Designing a nanobody against a viral tail protein

The target, a tail protein from a viral metagenome (possibly just one domain of it): MRKFIRTETVVATINIKNAAGTLVDPGTSILVTITDSAGTDVVDGAAMTKTSTGIYYYNYTPGAATVLGYYIIKYATIDGGLTTIKRDNFVLVA

The starting nanobody: QVQLVESGGGLVQVGGSLRLSCVVSGSTFEGRPIGWYRQAPGKRREMVADILDDGEILYAGSVKGRFTISRDNAKKTSYLQMNNVKPEDTGVYYCRLVDDDMYWGQGTQVTVSS

Folding the sequences together gives this model.
Amino acid sequence: MRKFIRTETVVATINIKNAAGTLVDPGTSILVTITDSAGTDVVDGAAMTKTSTGIYYYNYTPGAATVLGYYIIKYATIDGGLTTIKRDNFVLVA
Amino acid sequence: QVQLVESGGGLVQVGGSLRLSCVVSGSTFEGRPIGWYRQAPGKRREMVADILDDGEILYAGSVKGRFTISRDNAKKTSYLQMNNVKPEDTGVYYCRLVDDDMYWGQGTQVTVSS
Repeated sequence: MRKFIRTETVVATINIKNAAGTLVDPGTSILVTITDSAGTDVVDGAAMTKTSTGIYYYNYTPGAATVLGYYIIKYATIDGGLTTIKRDNFVLVA
Repeated sequence: QVQLVESGGGLVQVGGSLRLSCVVSGSTFEGRPIGWYRQAPGKRREMVADILDDGEILYAGSVKGRFTISRDNAKKTSYLQMNNVKPEDTGVYYCRLVDDDMYWGQGTQVTVSS
């Protein structure tokens, strides 16, 4: 489990692959939502930055007063009218 | 269906004690983060105490030394022991489980009176 302290940057990264394991871009979009331990979306459906084909990132830097605890990252891709959600997580500690 | 049911809330005098319980059903409990959060009128919901998936326990600074979170995996239950309560502890207390998503109970009211 990845642990971070306040003011450290959490780099949310996702690799998008087809069934053959090849990196591909999503059909329409890739968005990220980060939900804090109290259930608040501190990042709400933000567009991710492309590094290269199939590789996307988003930088989130919690402030000095950000709530501690277990955070959920959700990646949402839309392809052909279908939405796919993948989850990741991290812990914000003191 | 995942359900979290809080109980044990009520009226308590300043300096008194109260024990909250949260019973979880419909989910794996052992090894999952379980925590207590509270919301006072007109304020955002805030962390009170949380047991992380590695067993580390986090407390809000305002309750450290007065409140104790625990769990009983056999009963799928988390407890919040509230000692030496203060007026600022008044609010609705929610338990929260993290499994495939975050799951919240309905809340139980705690009112600290002088």

The site combines target strands bearing Tyr70, Ile72, Lys74, Arg87 and Val91 with loops bearing Met1, Lys3, Ser37, Ala38 and Leu68. The nanobody meets it with all three binding loops (CDR1, CDR2 and CDR3) and part of its framework. Residues belong to the nanobody unless marked as the target's, and numbering is sequential along each chain, not by an antibody scheme.

All the structures and binding outcomes here are computed predictions, not experimental measurements. Each candidate is compared with the parent, the best design so far, and its mutations are carried forward only if it becomes the new parent.

1. Neither Ile34 in CDR1 nor Asp99 in CDR3 touches the target steadily. What happens when I34T adds a hydroxyl and D99N removes a charge? Result: The calculation sees essentially no difference, and the starting design remains the parent. Thr34 and Asn99 also make no steady contact, which probably explains the indifference.

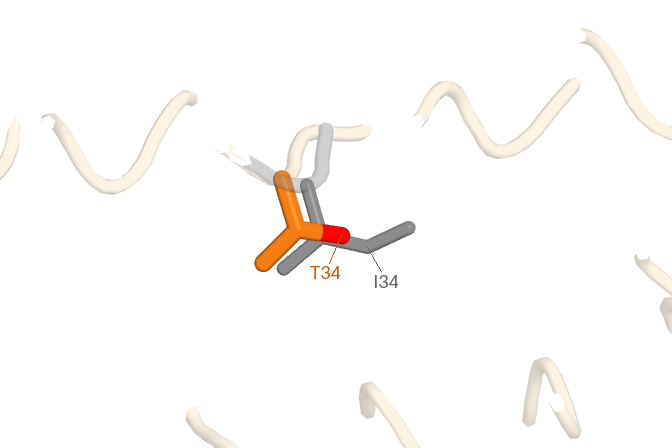
I34T, with no target residue near enough to draw; in close-ups the old side chain is gray, the new one orange and target residues blue. Dashes in these pictures mark polar contacts in a single prediction; a bond that most other predictions lack is treated as absent in the text.

2. Asp53 in CDR2 rests against target Met1, while Asp101 in CDR3 forms a salt bridge with target Lys74. How do D53R and D101Y fare? Result: The pair is disfavored by the calculation, which finds no reliable binding arrangement. Removing two acids and adding a base may suit this lysine- and arginine-bearing surface poorly, though either mutation could be responsible.

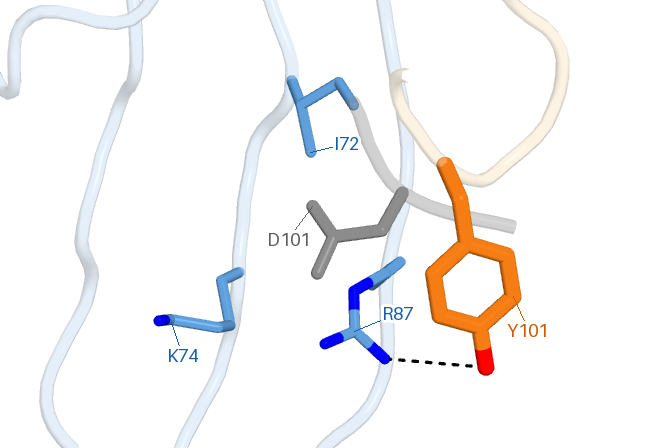
D101Y beside target Ile72, Lys74 and Arg87.

3. In CDR2, Leu52 touches target Val91 and Glu56 pairs with target Lys3; in CDR3, Arg96 hydrogen-bonds to the backbone of target Ser37. What do L52I, E56D and R96Y do together? Result: They bring a large predicted loss, and the complex cannot be modelled with confidence. Altered branching, a shorter acid and a rigid ring could each spoil the fit.

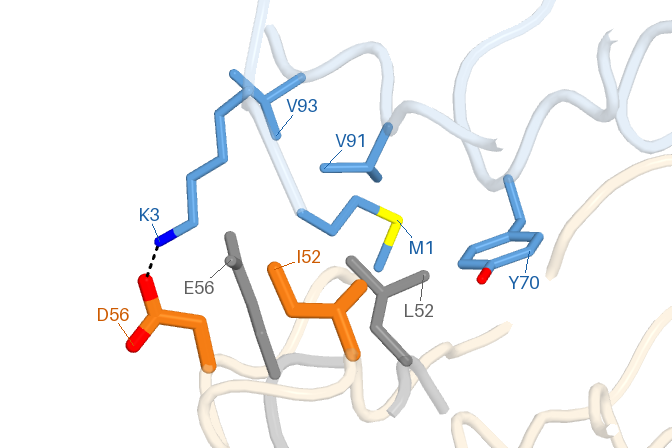
L52I and E56D near target Met1, Lys3, Tyr70, Val91 and Val93.

4. Within CDR3, Arg96 bonds to the backbone of target Ser37, Asp99 has no steady partner, and Met102 lies against target Thr35, Ser37 and Ile72. What follows from R96V, D99N and M102L? Result: This candidate is strongly favored by the calculation and becomes the parent. Val96 and Leu102 both meet target Tyr70, Leu102 keeps the contact with target Ile72, and Asn99 grazes target Asn89. Elsewhere, Ile34 gains a backbone hydrogen bond to target Tyr70, while Trp104 leaves target Ala38. Nonpolar packing around the tyrosine plausibly outweighs the arginine's lost bond, although no mutation is tested alone.

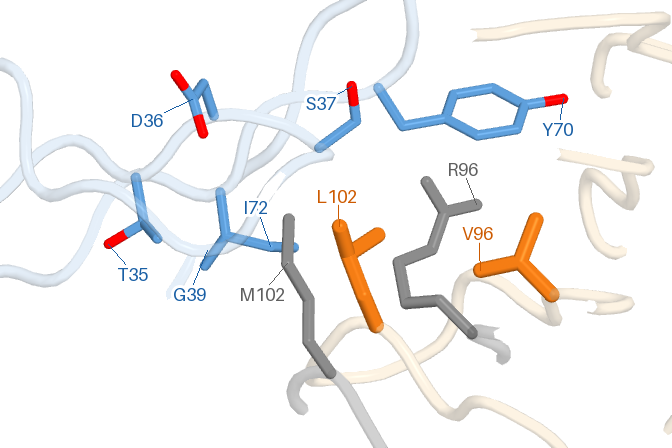
R96V and M102L near target Ser37, Tyr70 and Ile72.

5. Along CDR2, Asp53 now hydrogen-bonds to the backbone of target Met1, Glu56 pairs with target Lys3, and Leu58 touches target Val93. Do D53E, E56T and L58I change the picture? Result: The prediction is about level, so the parent stays. Glu53 and Ile58 keep their predecessors' contacts, and Thr56 hydrogen-bonds to target Lys3. Asp54 picks up a salt bridge to that lysine, perhaps compensating for the missing glutamate.

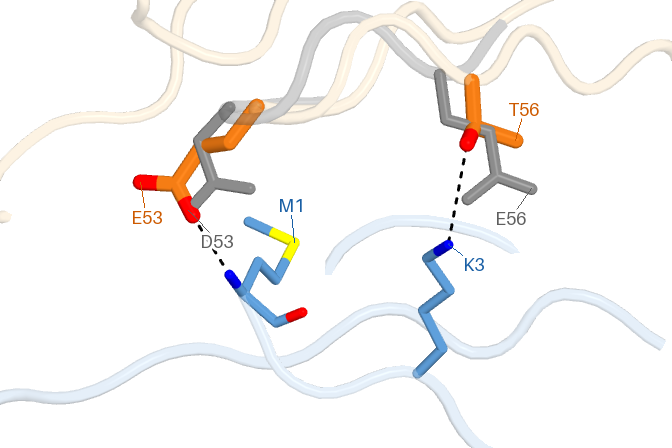
D53E and E56T beside target Met1 and Lys3.

6. Ile34 bonds through its backbone to target Tyr70, and Asp50 in CDR2 sits against the same residue. What is the effect of two new aromatic rings, I34Y and D50Y? Result: A large predicted loss follows, with no trustworthy placement of the nanobody. One or both rings may crowd the region that receives the target's tyrosine.

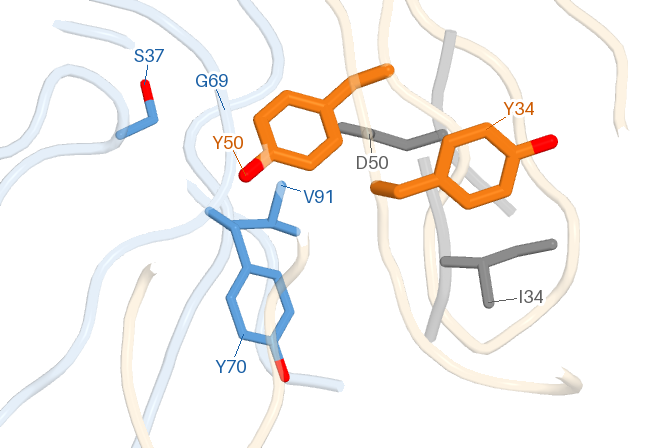
I34Y and D50Y near target Ser37, Gly69, Tyr70 and Val91.

7. Pro33 in CDR1 contacts target Met1 and Tyr70, and Leu102 contacts target Tyr70 and Ile72. What if P33F enlarges one while L102V shortens the other? Result: The calculation disfavors the combination. Both new residues keep the same partners, but Ile34 loses its bond to target Tyr70, Asp50 loses contact with it, and Tyr37 leaves target Gly69. The mutations seem to shift how the nanobody sits, at the expense of other residues.

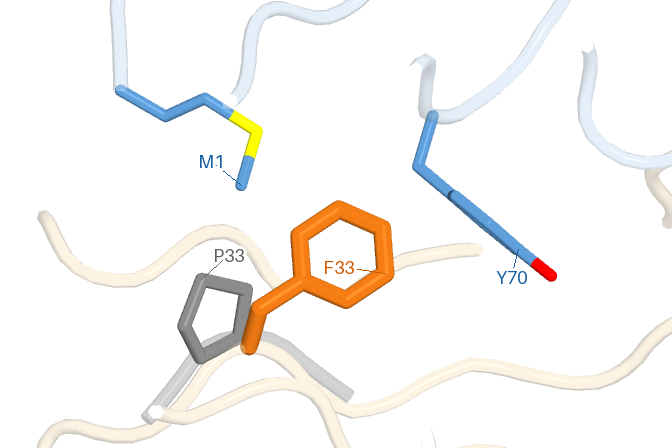
P33F beside target Met1 and Tyr70.

8. Ile34 has its backbone bond to target Tyr70, and Leu102 lies on target Tyr70 and Ile72. How does trimming the first with I34V work alongside L102M, which restores the original methionine? Result: This is a predicted gain, and both mutations pass into the new parent. Val34 keeps the bond, and Met102 adds target Ser37 to its contacts, though Asp101 stops packing against target Arg87. The methionine's reach or the valine's smaller size might help; the contacts cannot separate them.

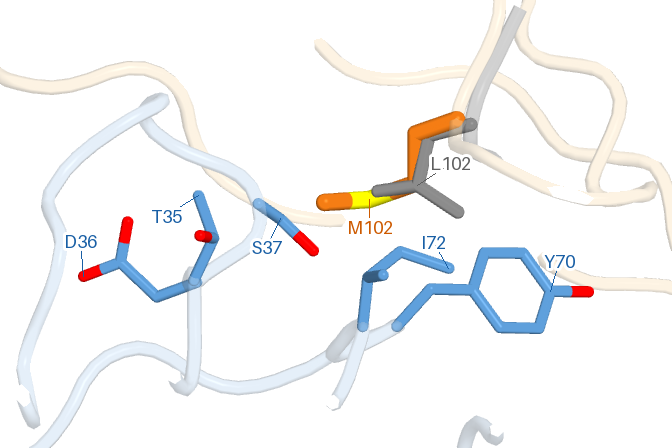
L102M near target Ser37, Tyr70 and Ile72.

9. Asp50 touches target Tyr70, and Asp100 in CDR3 forms a salt bridge with target Arg87. What comes of replacing both acids through D50N and D100P? Result: The candidate is heavily disfavored by the calculation. Asn50 still touches the tyrosine and Pro100 makes a backbone bond to target Asn89, but the bridge is gone, as is the one from Asp101 to target Lys74. Lost charge pairing and a loop constrained by proline are both plausible costs.

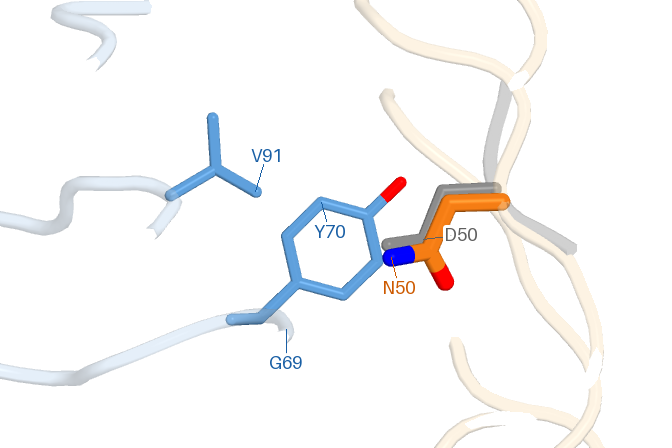
D50N near target Gly69, Tyr70 and Val91.

10. In CDR2, the backbone of Ile51 bonds to target Tyr70, and Asp53 bonds to the backbone of target Met1. Where do I51G and D53N lead? Result: The predicted loss is large, and no dependable complex emerges. Even a backbone bond needs a well-positioned chain, and glycine may remove the side chain that steadies it. The lost charge at 53 could also contribute.

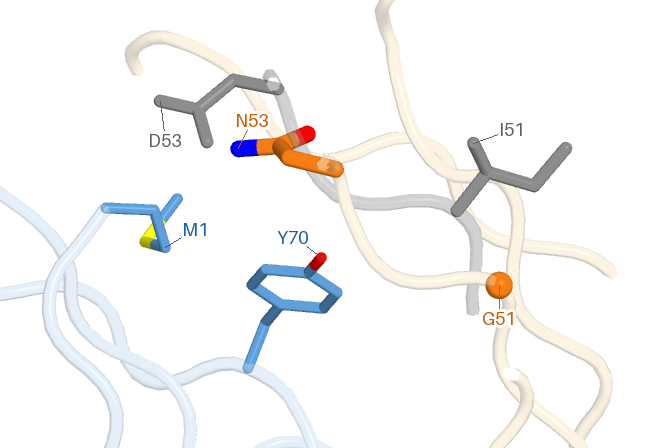
I51G and D53N near target Met1 and Tyr70.

11. Glu56 and Asp100 form salt bridges with target Lys3 and Arg87, respectively. How do the hydrophobic replacements E56I and D100F compare? Result: They are disfavored by the calculation. Ile56 and Phe100 only brush those partners, and Asp101 loses its bridge to target Lys74. Asp54 takes up target Lys3, but that apparently does not offset the combined losses.

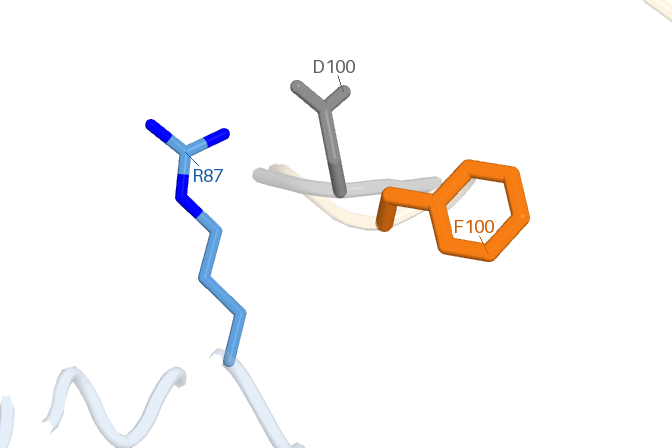
D100F beside target Arg87.

12. Pro33 lies against target Met1 and Tyr70, Ile51 bonds to that tyrosine, and Asp100 pairs with target Arg87. What happens with P33D, I51V and D100G? Result: The calculation strongly disfavors them and gives no convincing bound structure. Putting a charge in place of proline's nonpolar ring may hurt, as may loosening two loops, but the three effects cannot be untangled.

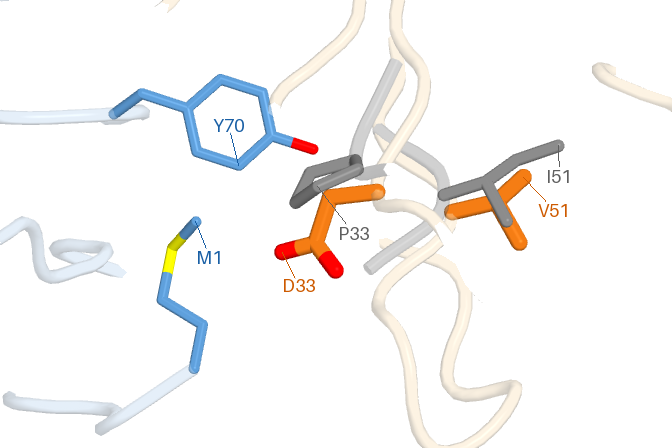
P33D and I51V near target Met1 and Tyr70.

13. Pro33 and Leu52 both touch target Tyr70; the proline also meets target Met1, and the leucine target Lys3 and Val91. What does added aromatic surface from P33F and L52W do? Result: It produces a large predicted loss, leaving the nanobody's position uncertain. Two bulky rings beside the same tyrosine probably exceed the available space.

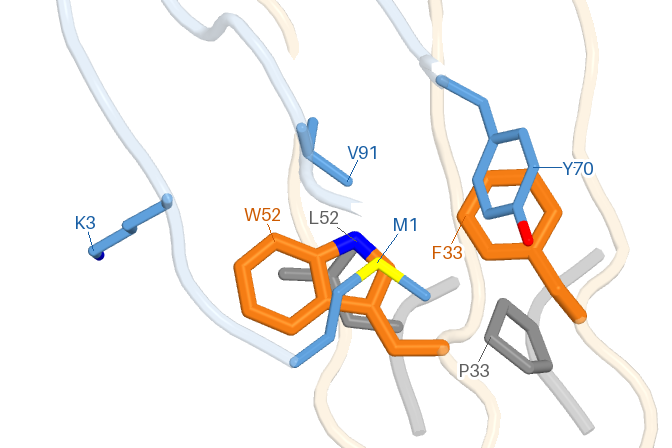
P33F and L52W near target Met1, Lys3, Tyr70 and Val91.

14. Asp50 contacts target Tyr70, while Val98 in CDR3 contacts target Tyr70 and Asn89. How are the larger nonpolar residues of D50F and V98M received? Result: Both together are strongly disfavored, and the calculation settles on no reliable complex. As in candidate 6, a ring at 50 is a suspect, though the methionine cannot be cleared.

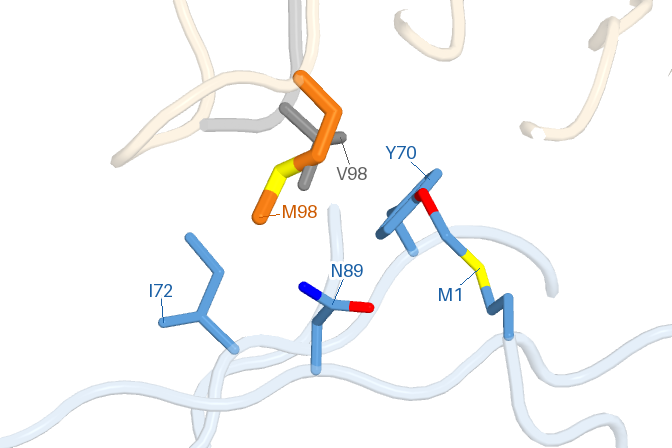
V98M near target Met1, Tyr70, Ile72 and Asn89.

15. Asp50 rests on target Tyr70, and Asn99 only skims target Asn89. What about D50E, which lengthens the acid, with N99R, which adds a positive charge? Result: The outcome is a predicted loss. Glu50 keeps the tyrosine contact and Arg99 gains a backbone bond to target Asn89, so the contacts do not explain the decline.

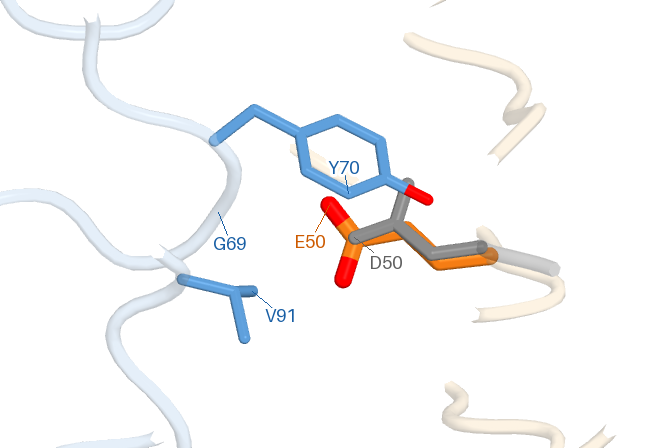
D50E near target Gly69, Tyr70 and Val91.

16. Pro33 touches target Met1 and Tyr70, Leu52 touches target Lys3, Tyr70 and Val91, and Asp53 bonds to target Met1. How does the interface respond to P33G, L52Y and D53R? Result: The predicted loss is large. Tyr52 reaches further, adding target Met1 and Val93, but Gly33 and Arg53 make only glancing contacts. Both Val34 and Ile51 lose their backbone bonds to target Tyr70, suggesting that a broader footprint cannot make up for a disturbed center.

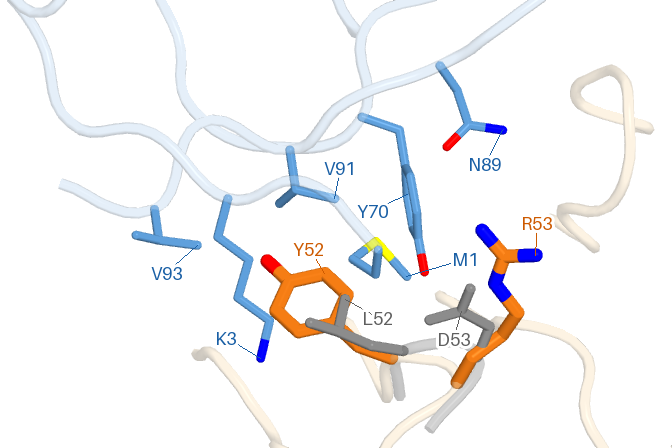
L52Y and D53R near target Met1, Lys3, Tyr70, Asn89, Val91 and Val93.

17. Ile51 makes a backbone bond to target Tyr70, and Asp100 a salt bridge to target Arg87. What do I51L and D100V change? Result: There is no clear predicted gain or loss, and the parent stands. Leu51 preserves the bond, while Val100 merely grazes target Ile72, Arg87 and Asn89. Asp101 also loses its bridge to target Lys74, though Asp54 gains one to target Lys3. The CDR3 bridges therefore look dispensable here, so their loss alone is unlikely to explain candidates 9 and 11.

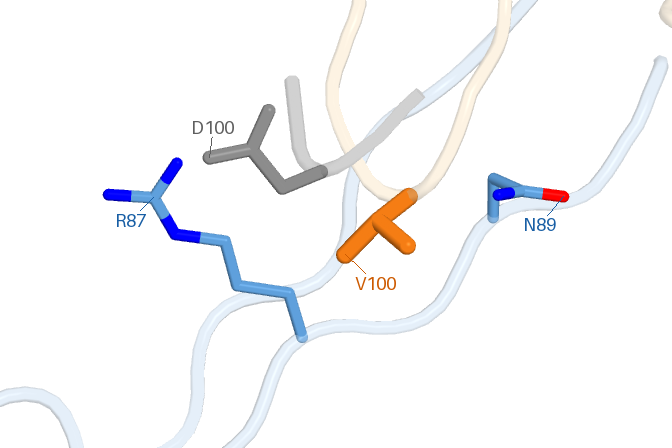
D100V beside target Arg87 and Asn89.

18. Val98 contacts target Tyr70 and Asn89, and Met102 contacts target Ser37, Tyr70 and Ile72. What do two leucines, V98L and M102L, bring to CDR3? Result: The pair is favored by the calculation and gives a new parent. Leu98 retains only target Asn89, and Leu102 retains target Tyr70 and Ile72. Meanwhile, Asp100 and Asp101 settle against target Arg87, and framework Arg45 against target Ala38, so the benefit may lie in how the surroundings fit. Since gains accompany both directions of the swap at 102, neither leucine nor methionine is established as superior.

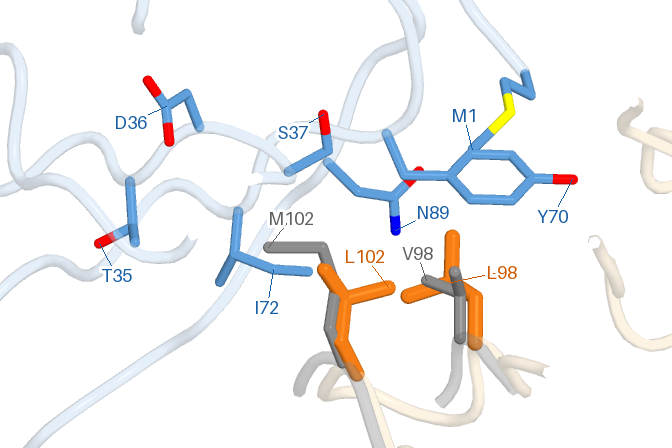
V98L and M102L near target Ser37, Tyr70, Ile72 and Asn89.

19. Pro33 and Asp50 lie against target Tyr70, and Ile51 bonds to it through the backbone. What is the effect of P33R, D50N and I51N? Result: This is a large predicted loss, and the parent is kept. All three contacts survive, and Arg33 adds target Met1, but Leu52 leaves target Tyr70 and Tyr37 leaves target Gly69. The new polar side chains may unsettle the packing around the tyrosine.

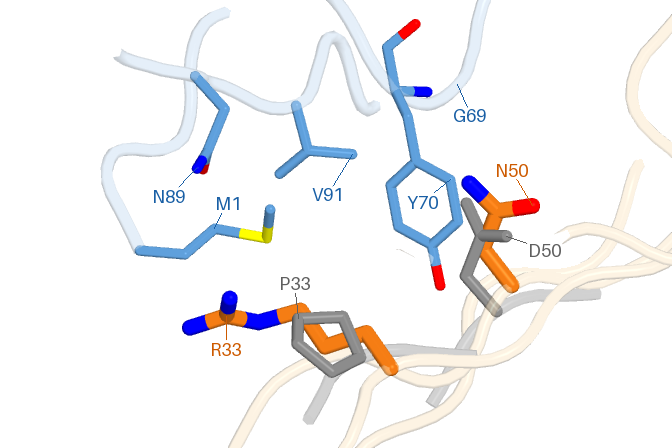
P33R and D50N near target Met1, Gly69, Tyr70, Asn89 and Val91.

The best design overall is candidate 18, which carries I34V, R96V, V98L, D99N and M102L. It has a confidently modelled interface and shows a large predicted gain over the start.

Its sequence: QVQLVESGGGLVQVGGSLRLSCVVSGSTFEGRPVGWYRQAPGKRREMVADILDDGEILYAGSVKGRFTISRDNAKKTSYLQMNNVKPEDTGVYYCVLLNDDLYWGQGTQVTVSS

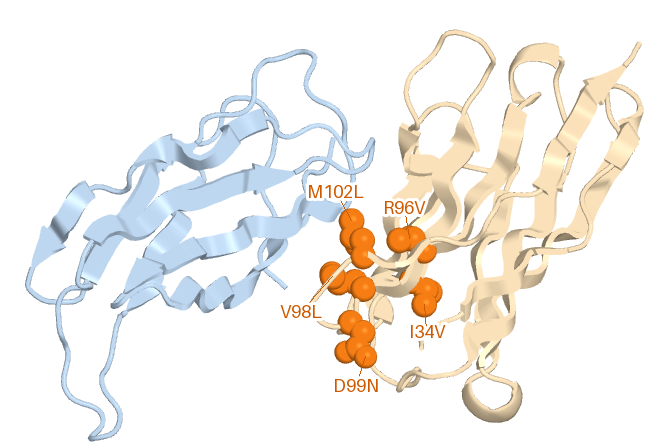
The final complex, with the target pale blue, the nanobody pale orange and side chains that differ from the start as orange spheres.

What does this target want from a binder? The predictions favor a close fit around target Tyr70: backbone hydrogen bonds from positions 34 and 51, with packing from Pro33, Tyr37, Asp50, Leu52, Val96 and Leu102. They favor compact aliphatic residues at 34 and 96, isoleucine or leucine at 51, leucine at 98, and leucine or methionine at 102.

Around this center, the favored design places acids at 53, 56, 100 and 101, facing target Met1, Lys3 and Arg87, although candidates with Thr56 or Val100 hold level. The framework contributes too: Arg44 pairs with target Asp36, Arg45 bonds to the backbone of target Ser37, and Met47 covers target Leu68 and Gly69.

The predictions argue against new aromatic rings around the tyrosine, glycine or asparagine at 51, and arginine at 53. Every candidate that replaces Pro33, Asp50 or Leu52 is disfavored. Because mutations always come in groups, these patterns are inferences about each position, but they consistently favor preserving the fit around target Tyr70 over adding bulk beside it.